# A nanobody against a tetratricopeptide repeat protein

The surface our binder covers is almost entirely helical, with hydrophobic side chains lying among charged and polar ones. It belongs to a tetratricopeptide repeat protein from Cyanobacteriota, and the binder is a nanobody.

Here is the target: MSQIQEKHTTAMDLAEAGFTAKLQGNLEQASQLIREAFENEQAAAELIAHQLDAEPSRSILHRSAATLAVDCGEFKAAERLIATALSGNPPEQIAEELKDLFIKINLRPYLERNGINIDNEKINALILKSK

And here is the starting design: QVQLVESGGGLVQTGDSLRLSCAASGRTFSIFYMGWFRQAPGKERELVAAIRLDSGRTYYADFAKGRFTISRDNAKNMLYLRMSSLKPEDTAVYYCAALRHFGYLVDPDNYTYWGQGTQVTVSS

Modelled complex:
């Protein structure tokens, strides 16, 4: 089993435990486990980052790591992962997902910087739909 | 896009066995889990079983443990649910579903792709 696969498998195990803990109301434990899942998936993405021909695996790992980063509130890490994936050759469907995630991270800050007051219910509905 | 097509449903008697099949086609490379859900009339969809594609690890609802077996044929891109010791309360439409990333296995809202469903009816 490659080091990349080992990190990904560990991230899957940790994420399952984390989401289970969240469903059970153990929010502190869930947060810790999901963060560990993020760290392992990020490590897998970093190991494959320079293998531009290793698609779709390269883009899948970056997308999943970025999603976990958002779950952990690690928005700078999420943006870096998205940018790294998009700078390569992601399959079109995954590229669209990465761009959507980037918009999800930045929509509210962008509107606020430009003095745009969009209906908070519509913004919250869009954000909740993306979770 | 991923297309999921179920087959194998039908009318059976209490105590019978039945095997459901789900053919997956399209861009399946991003799928993390596949699973079976069921929905009886007037009830919400509920997870029956799921399989994690990286390891083959399986997950079962309490009502399915010991009676149902989920399995996958990677070469044929097929997902199976073998149901034994069927009871009238197992009567439902059974759906194949695919989950593309991390999420709650039991929450149908996390699943991106769904089949059309296949009816299983268990008479007493």
């Amino acid at each position: 089993m490659s080091q990349i696969q080992e990190k990904h498998t560990t991230a899957m195990d940790l994420a399952e435990a984390g989401f289970t803990a969240k469903l059970q109301g153990n929010l502190e434990q869930a947060s810790q486990l999901i963060r560990e899942a993020f760290e392992n998936e990020q490590a897998a993405a970093e190991l494959i980052a320079h293998q531009l021909d290793a698609e779709p695996s390269r883009s899948i790992l970056h997308r999943s790591a970025a999603t976990l980063a958002v779950d952990c509130g690690e928005f700078k890490a999420a943006e870096r992962l998205i940018a790294t994936a998009l700078s390569g050759n992601p399959p079109e469907q995954i590229a669209e997902e990465l761009k959507d995630l980037f918009i999800k991270i930045n929509l509210r800050p962008y509107l606020e910087r430009n003095g745009i007051n969009i209906d908070n219910e519509k913004i919250n509905a869009l954000i909740l739909k993306s979770k | 896009q991923v297309q999921l097509v179920e087959s194998g449903g039908g009318l059976v008697q209490t105590g019978d066995s039945l095997r459901l099949s789900c053919a997956a086609s399209g861009r399946t490379f991003s799928i993390f889990y596949m699973g079976w859900f069921r929905q009886a009339p007037g009830k919400e969809r509920e997870l029956v079983a799921a399989i994690r594609l990286d390891s083959g690890r399986t997950y079962y609802a309490d009502f399915a443990k010991g009676r149902f077996t989920i399995s996958r044929d990677n070469a044929k891109n097929m997902l199976y649910l073998r149901m034994s010791s069927l009871k009238p309360e197992d009567t439902a439409v059974y759906y194949c579903a695919a989950l593309r990333h991390f999420g709650y296995l039991v929450d149908p809202d996390n699943y991106t792709y769904w089949g059309q469903g296949t009816q299983v009816t268990v008479s007493s």

Every structure and binding outcome we discuss is computed, not measured. Numbering runs sequentially along each chain, without an antibody scheme. Edited residues are always the binder's, and each step is compared with the current lead, the best design so far.

## Across the binding loops

We begin with Arg52Lys, Asp54Glu and Tyr104Glu. In CDR2, Arg52 rests on target Met12 and forms salt bridges with Asp13 and Glu16, while Asp54 grazes that helix. In CDR3, Tyr104 lies against target Phe19 and Lys22.

The predicted effect is that binding gets much weaker. The variant cannot be placed reliably, so no contacts explain the loss, and we keep the starting design.

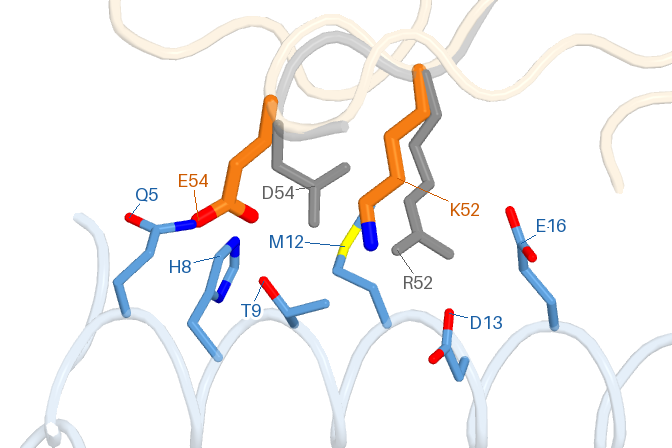
Arg52Lys and Asp54Glu on the earlier pose, near target Met12, Asp13 and Glu16, with old side chains gray, new ones orange and target residues blue. In every panel, a dashed line is a polar contact in that particular model; a bond that most other predictions lack is treated as absent in the text.

Next come Arg27Ser and Gly103Lys. Arg27 only brushes target Gln93, as Gly103 does target Phe19.

We note that predicted binding goes up, and this pair joins the current lead. Ser27 remains peripheral, Lys103 sits near the similarly charged target Lys131, and binder Arg100 loses its packing against target Glu97. These contacts do not explain the gain.

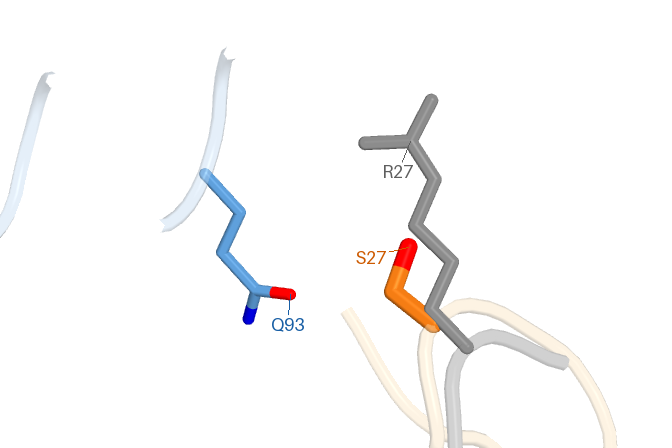
Arg27Ser beside target Gln93.

Now take Phe32Ile, Asp54Gln and Tyr104Phe. Phe32 lies against target His8, Met12 and Ser64. Asp54 now touches target Met12 and hydrogen-bonds to Thr9, while Tyr104 covers target Phe19 and Leu23.

This variant is expected to bind far worse, and no dependable pose emerges. Losing a ring, a charge or a hydroxyl could each matter, but we cannot separate them.

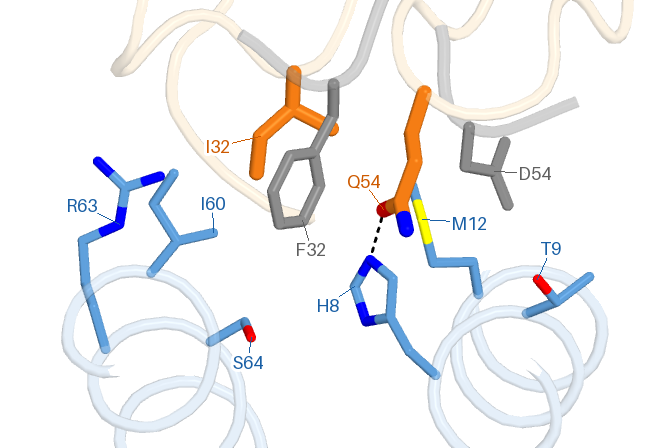
Phe32Ile and Asp54Gln near target His8, Thr9, Met12 and Ser64.

## Around the target's glutamates

The next step is Leu105Phe, at a leucine that only skims target Glu16.

The prediction marks this variant as affinity-enhancing, and we carry it forward. Phe105 packs against Glu16, although binder His101 eases away from target Arg63. The broader ring plausibly covers the glutamate's carbon stem better than leucine can.

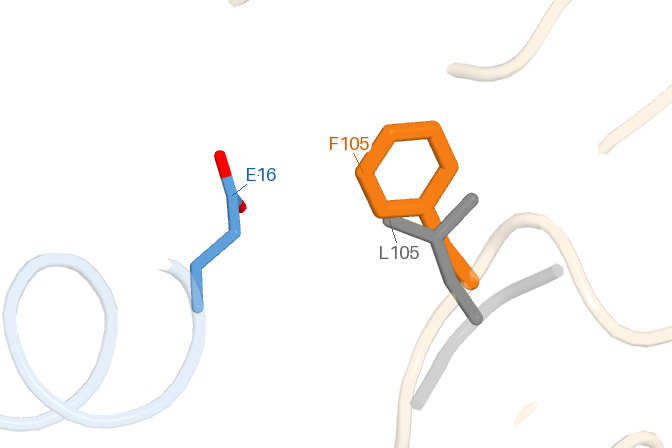
Leu105Phe beside target Glu16.

Consider Ser27Arg, Arg100Gly and Lys103Met. Ser27 and Lys103 make only glancing contacts. Arg100 forms a salt bridge with target Glu97 and a backbone hydrogen bond with target Arg63, whose positive charge lies near its own.

Introduced into the current lead, these edits produce a predicted loss in binding. Arg27 settles against target Gln93, and Met103 stays marginal. Gly100 keeps the backbone bond but loses the salt bridge, a possible cause that this step does not isolate.

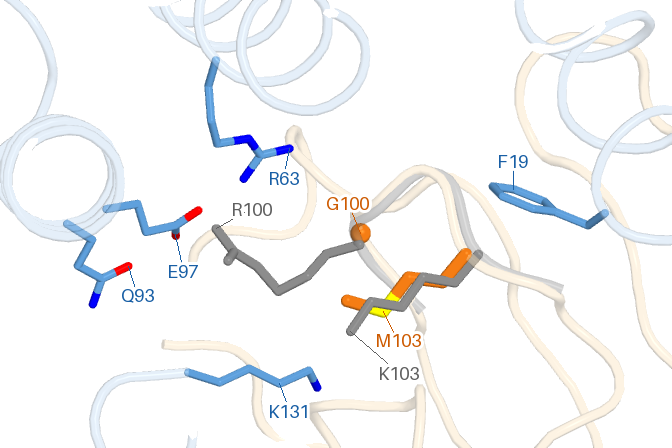
Arg100Gly and Lys103Met with target Phe19, Arg63, Glu97 and Lys131.

What about Arg52Gln alone? Recall that this arginine lies on target Met12 and pairs with Asp13 and Glu16.

The modeled complex suggests that the edit greatly loosens binding. Gln52 merely rests against Glu16, and binder Phe32 and Tyr33 lose some packing. A neutral amide cannot form salt bridges, so we infer that arginine anchors the loops to this acidic patch.

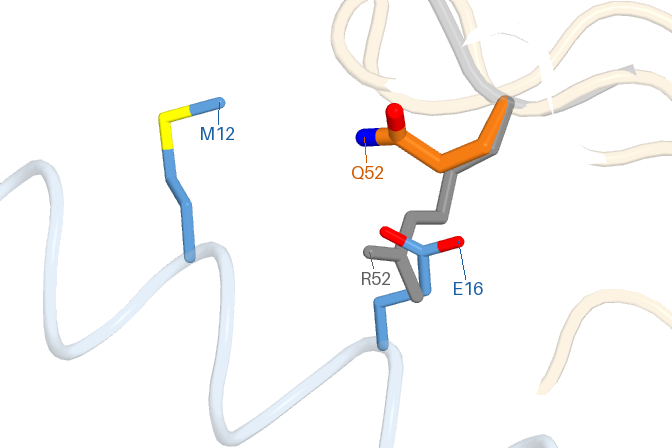
Arg52Gln near target Met12 and Glu16, with the old binder laid onto the new pose.

## CDR3 and the pocket between helices

Now we combine Asp54Glu, His101Trp and Phe102Ile. Asp54 contacts target Thr9 and Met12, and His101 hardly reaches target Arg63 and Glu97. Phe102 sits among target Ala11, Met12, Ala15, Glu41, Ser64 and Leu68.

The expected effect is that binding gets stronger, and all three edits enter the current lead. Glu54 keeps the Thr9 hydrogen bond but leaves Met12. Trp101 lies against Arg63 and Glu97, while Ile102 gives up Ala11 and Glu41 and gains target Thr67. A broad indole and a compact branched side chain may each fit better, though this step alone cannot assign credit.

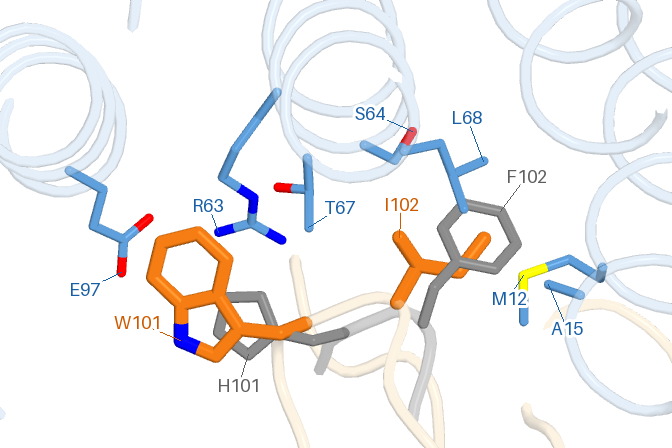
Phe102Ile and His101Trp among target Met12, Ala15, Arg63, Thr67, Leu68 and Glu97.

Ile102Tyr replaces that isoleucine, which touches target Met12, Ala15, Ser64, Thr67 and Leu68.

Here we note that computed binding goes down sharply. Tyr102 gains hydrogen bonds to target His8 and Glu41 but loses Thr67. Those bonds apparently fail to repay the cost of fitting a longer, more polar side chain into the pocket.

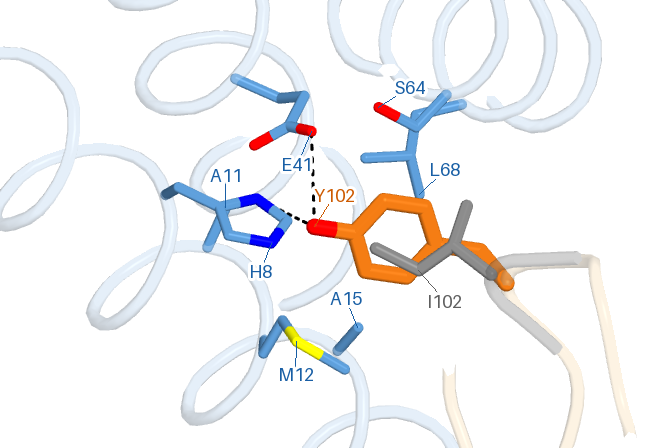
Ile102Tyr among target His8, Met12, Glu41 and Leu68.

Nearby, Arg100Tyr changes the residue that pairs with target Glu97, leans on Gln93 and bonds through its backbone to Arg63.

This variant probably binds worse, according to the prediction. Tyr100 keeps the backbone bond, packs against Arg63 and Glu97, and hydrogen-bonds to the latter. Like glycine earlier, it lacks the salt bridge, suggesting that positive charge helps here despite the neighboring target arginine.

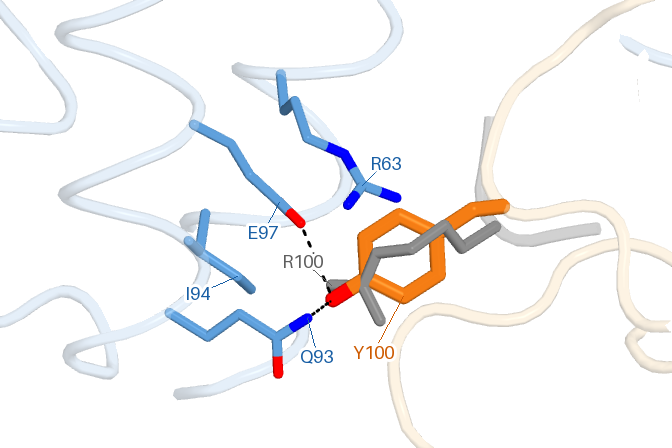
Arg100Tyr with target Arg63, Gln93 and Glu97.

## Target Gln93 and the acidic patch

Tyr113Leu takes us to a tyrosine that hydrogen-bonds to target Gln93.

The prediction classes this variant as roughly affinity-preserving, and the current lead stands. Leu113 makes no lasting target contact, so that hydrogen bond seems to contribute little.

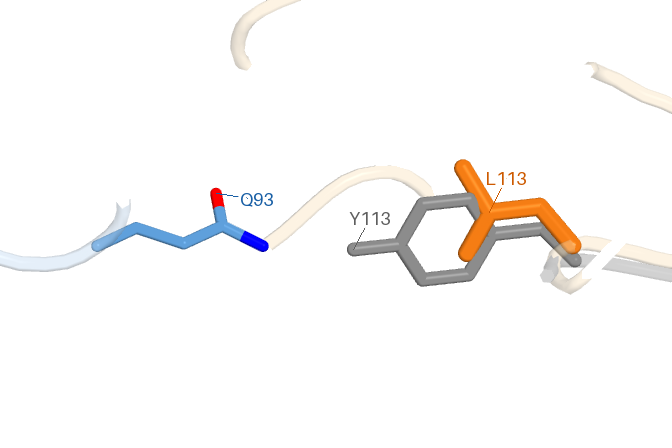
Tyr113Leu near target Gln93.

Tyr113His offers the same target glutamine a smaller polar ring.

Introduced into the current lead, it produces essentially no change in predicted binding, and we keep tyrosine. His113 also finds no steady partner. Perhaps water satisfies Gln93 just as well.

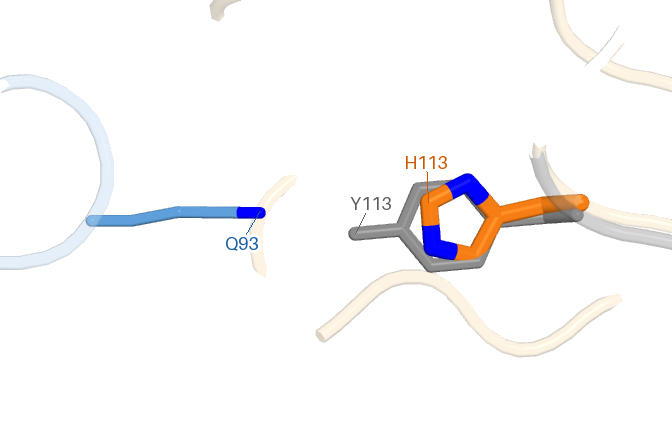
Tyr113His near target Gln93.

Then come Arg57Ser and Tyr113Arg. Arg57 forms a salt bridge with target Asp13, and Tyr113 has its bond to target Gln93.

The modeled complex suggests that this pair loosens binding. Ser57 only grazes target Glu16, and Arg113 scarcely meets Gln93. Binder CDR1 loses some packing, although binder Lys103 gains a salt bridge to target Asp71. The tolerance at position 113 points toward Arg57Ser, but neither edit is tested alone.

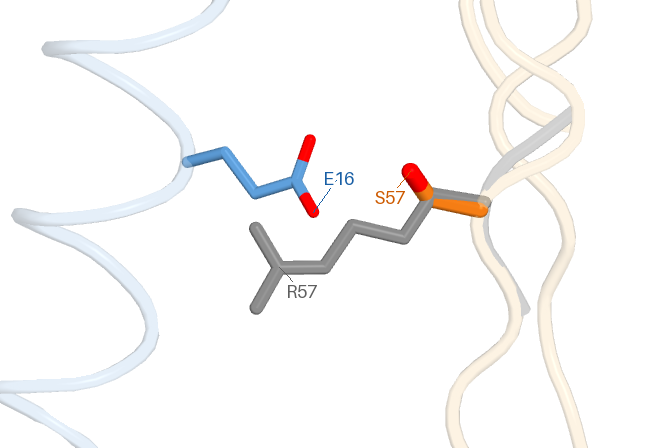
Arg57Ser near target Glu16, with the old binder laid onto the new pose.

Tyr33Leu changes a CDR1 residue that lies across target Met12 and Glu16 and hydrogen-bonds to the glutamate.

The predicted effect is that binding gets far weaker. Leu33 holds no stable contact, and binder Glu54 loses its bond to target Thr9. Leucine presumably lacks both the reach and the hydroxyl that suit this partly greasy, partly charged spot.

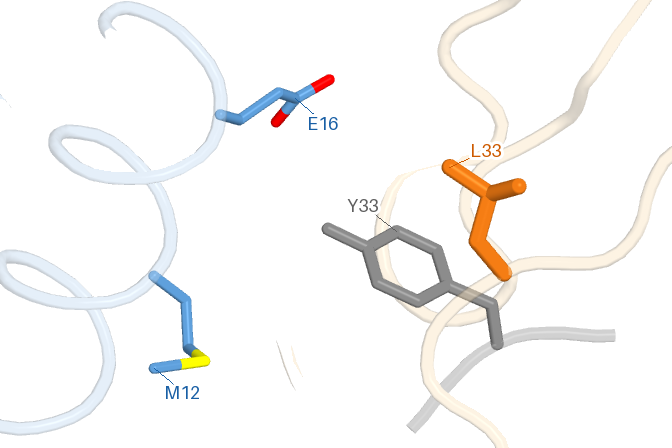
Tyr33Leu with target Met12 and Glu16.

Now consider Tyr59Leu with Tyr113Leu. Tyr59 touches and hydrogen-bonds to target Glu16, while Tyr113 bonds to target Gln93.

We note that predicted binding stays about level, leaving the current lead in place. Leu59 retains packing without the hydrogen bond, and Leu113 again disengages, so both hydroxyls look dispensable. The bridge from binder Arg57 to target Asp13 also disappears, which cautions us against blaming that bridge alone for the earlier loss.

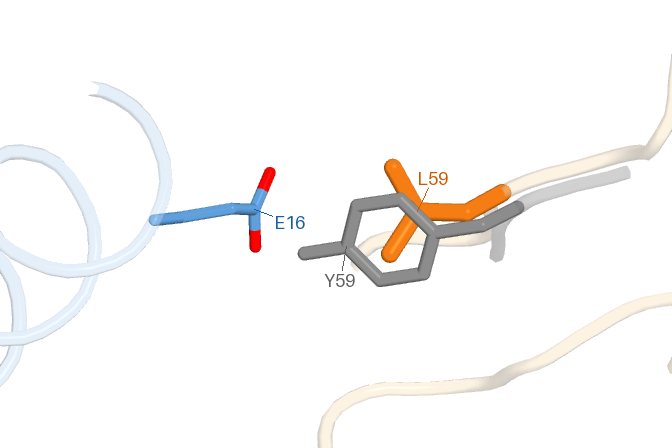
Tyr59Leu beside target Glu16.

## The pocket beside target Leu68

Ile102Phe restores the original ring where isoleucine contacts target Met12, Ala15, Ser64, Thr67 and Leu68.

This variant is expected to bind worse. Phe102 regains target Ala11 and Glu41 but loses Thr67, and binder Phe32 leaves target Ser64. This isolates a benefit of isoleucine in the current lead. Both aromatic replacements reach Glu41 and miss Thr67, suggesting that shape matters more than bulk.

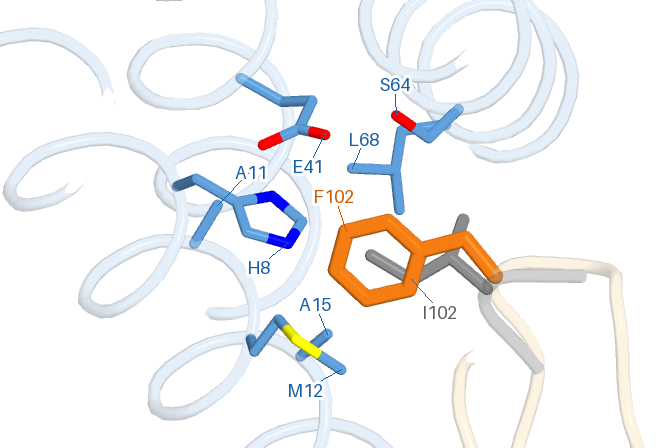
Ile102Phe among target Ala11, Met12, Glu41, Ser64 and Leu68.

## The whole interface

Our best design carries Arg27Ser, Asp54Glu, His101Trp, Phe102Ile, Gly103Lys and Leu105Phe. It is predicted to bind far better than the start, with a confidently modeled interface.

Here is its sequence: QVQLVESGGGLVQTGDSLRLSCAASGSTFSIFYMGWFRQAPGKERELVAAIRLESGRTYYADFAKGRFTISRDNAKNMLYLRMSSLKPEDTAVYYCAALRWIKYFVDPDNYTYWGQGTQVTVSS

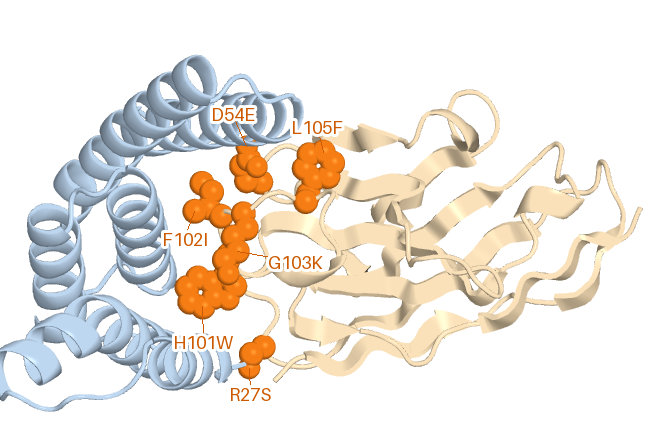
The final complex, with the target pale blue, the binder pale orange and side chains that differ from the start as orange spheres.

So what does this target want? Around its Met12, Asp13 and Glu16, the predictions favor arginine at binder position 52, tyrosine at 33 and phenylalanine at 105, with weaker evidence for arginine at 57. They favor compact, branched isoleucine at 102 in the pocket, and arginine at 100 facing target Glu97. Binder Phe32, Trp101 and Tyr104 supply aromatic packing, though none is tested alone.

Binder positions 59 and 113 tolerate leucine, and 113 also accepts histidine. The predictions argue against aromatic rings at 102, trading the tyrosine at 33 for leucine, and removing the charge at 52 or 100, even where a replacement offers a new hydrogen bond.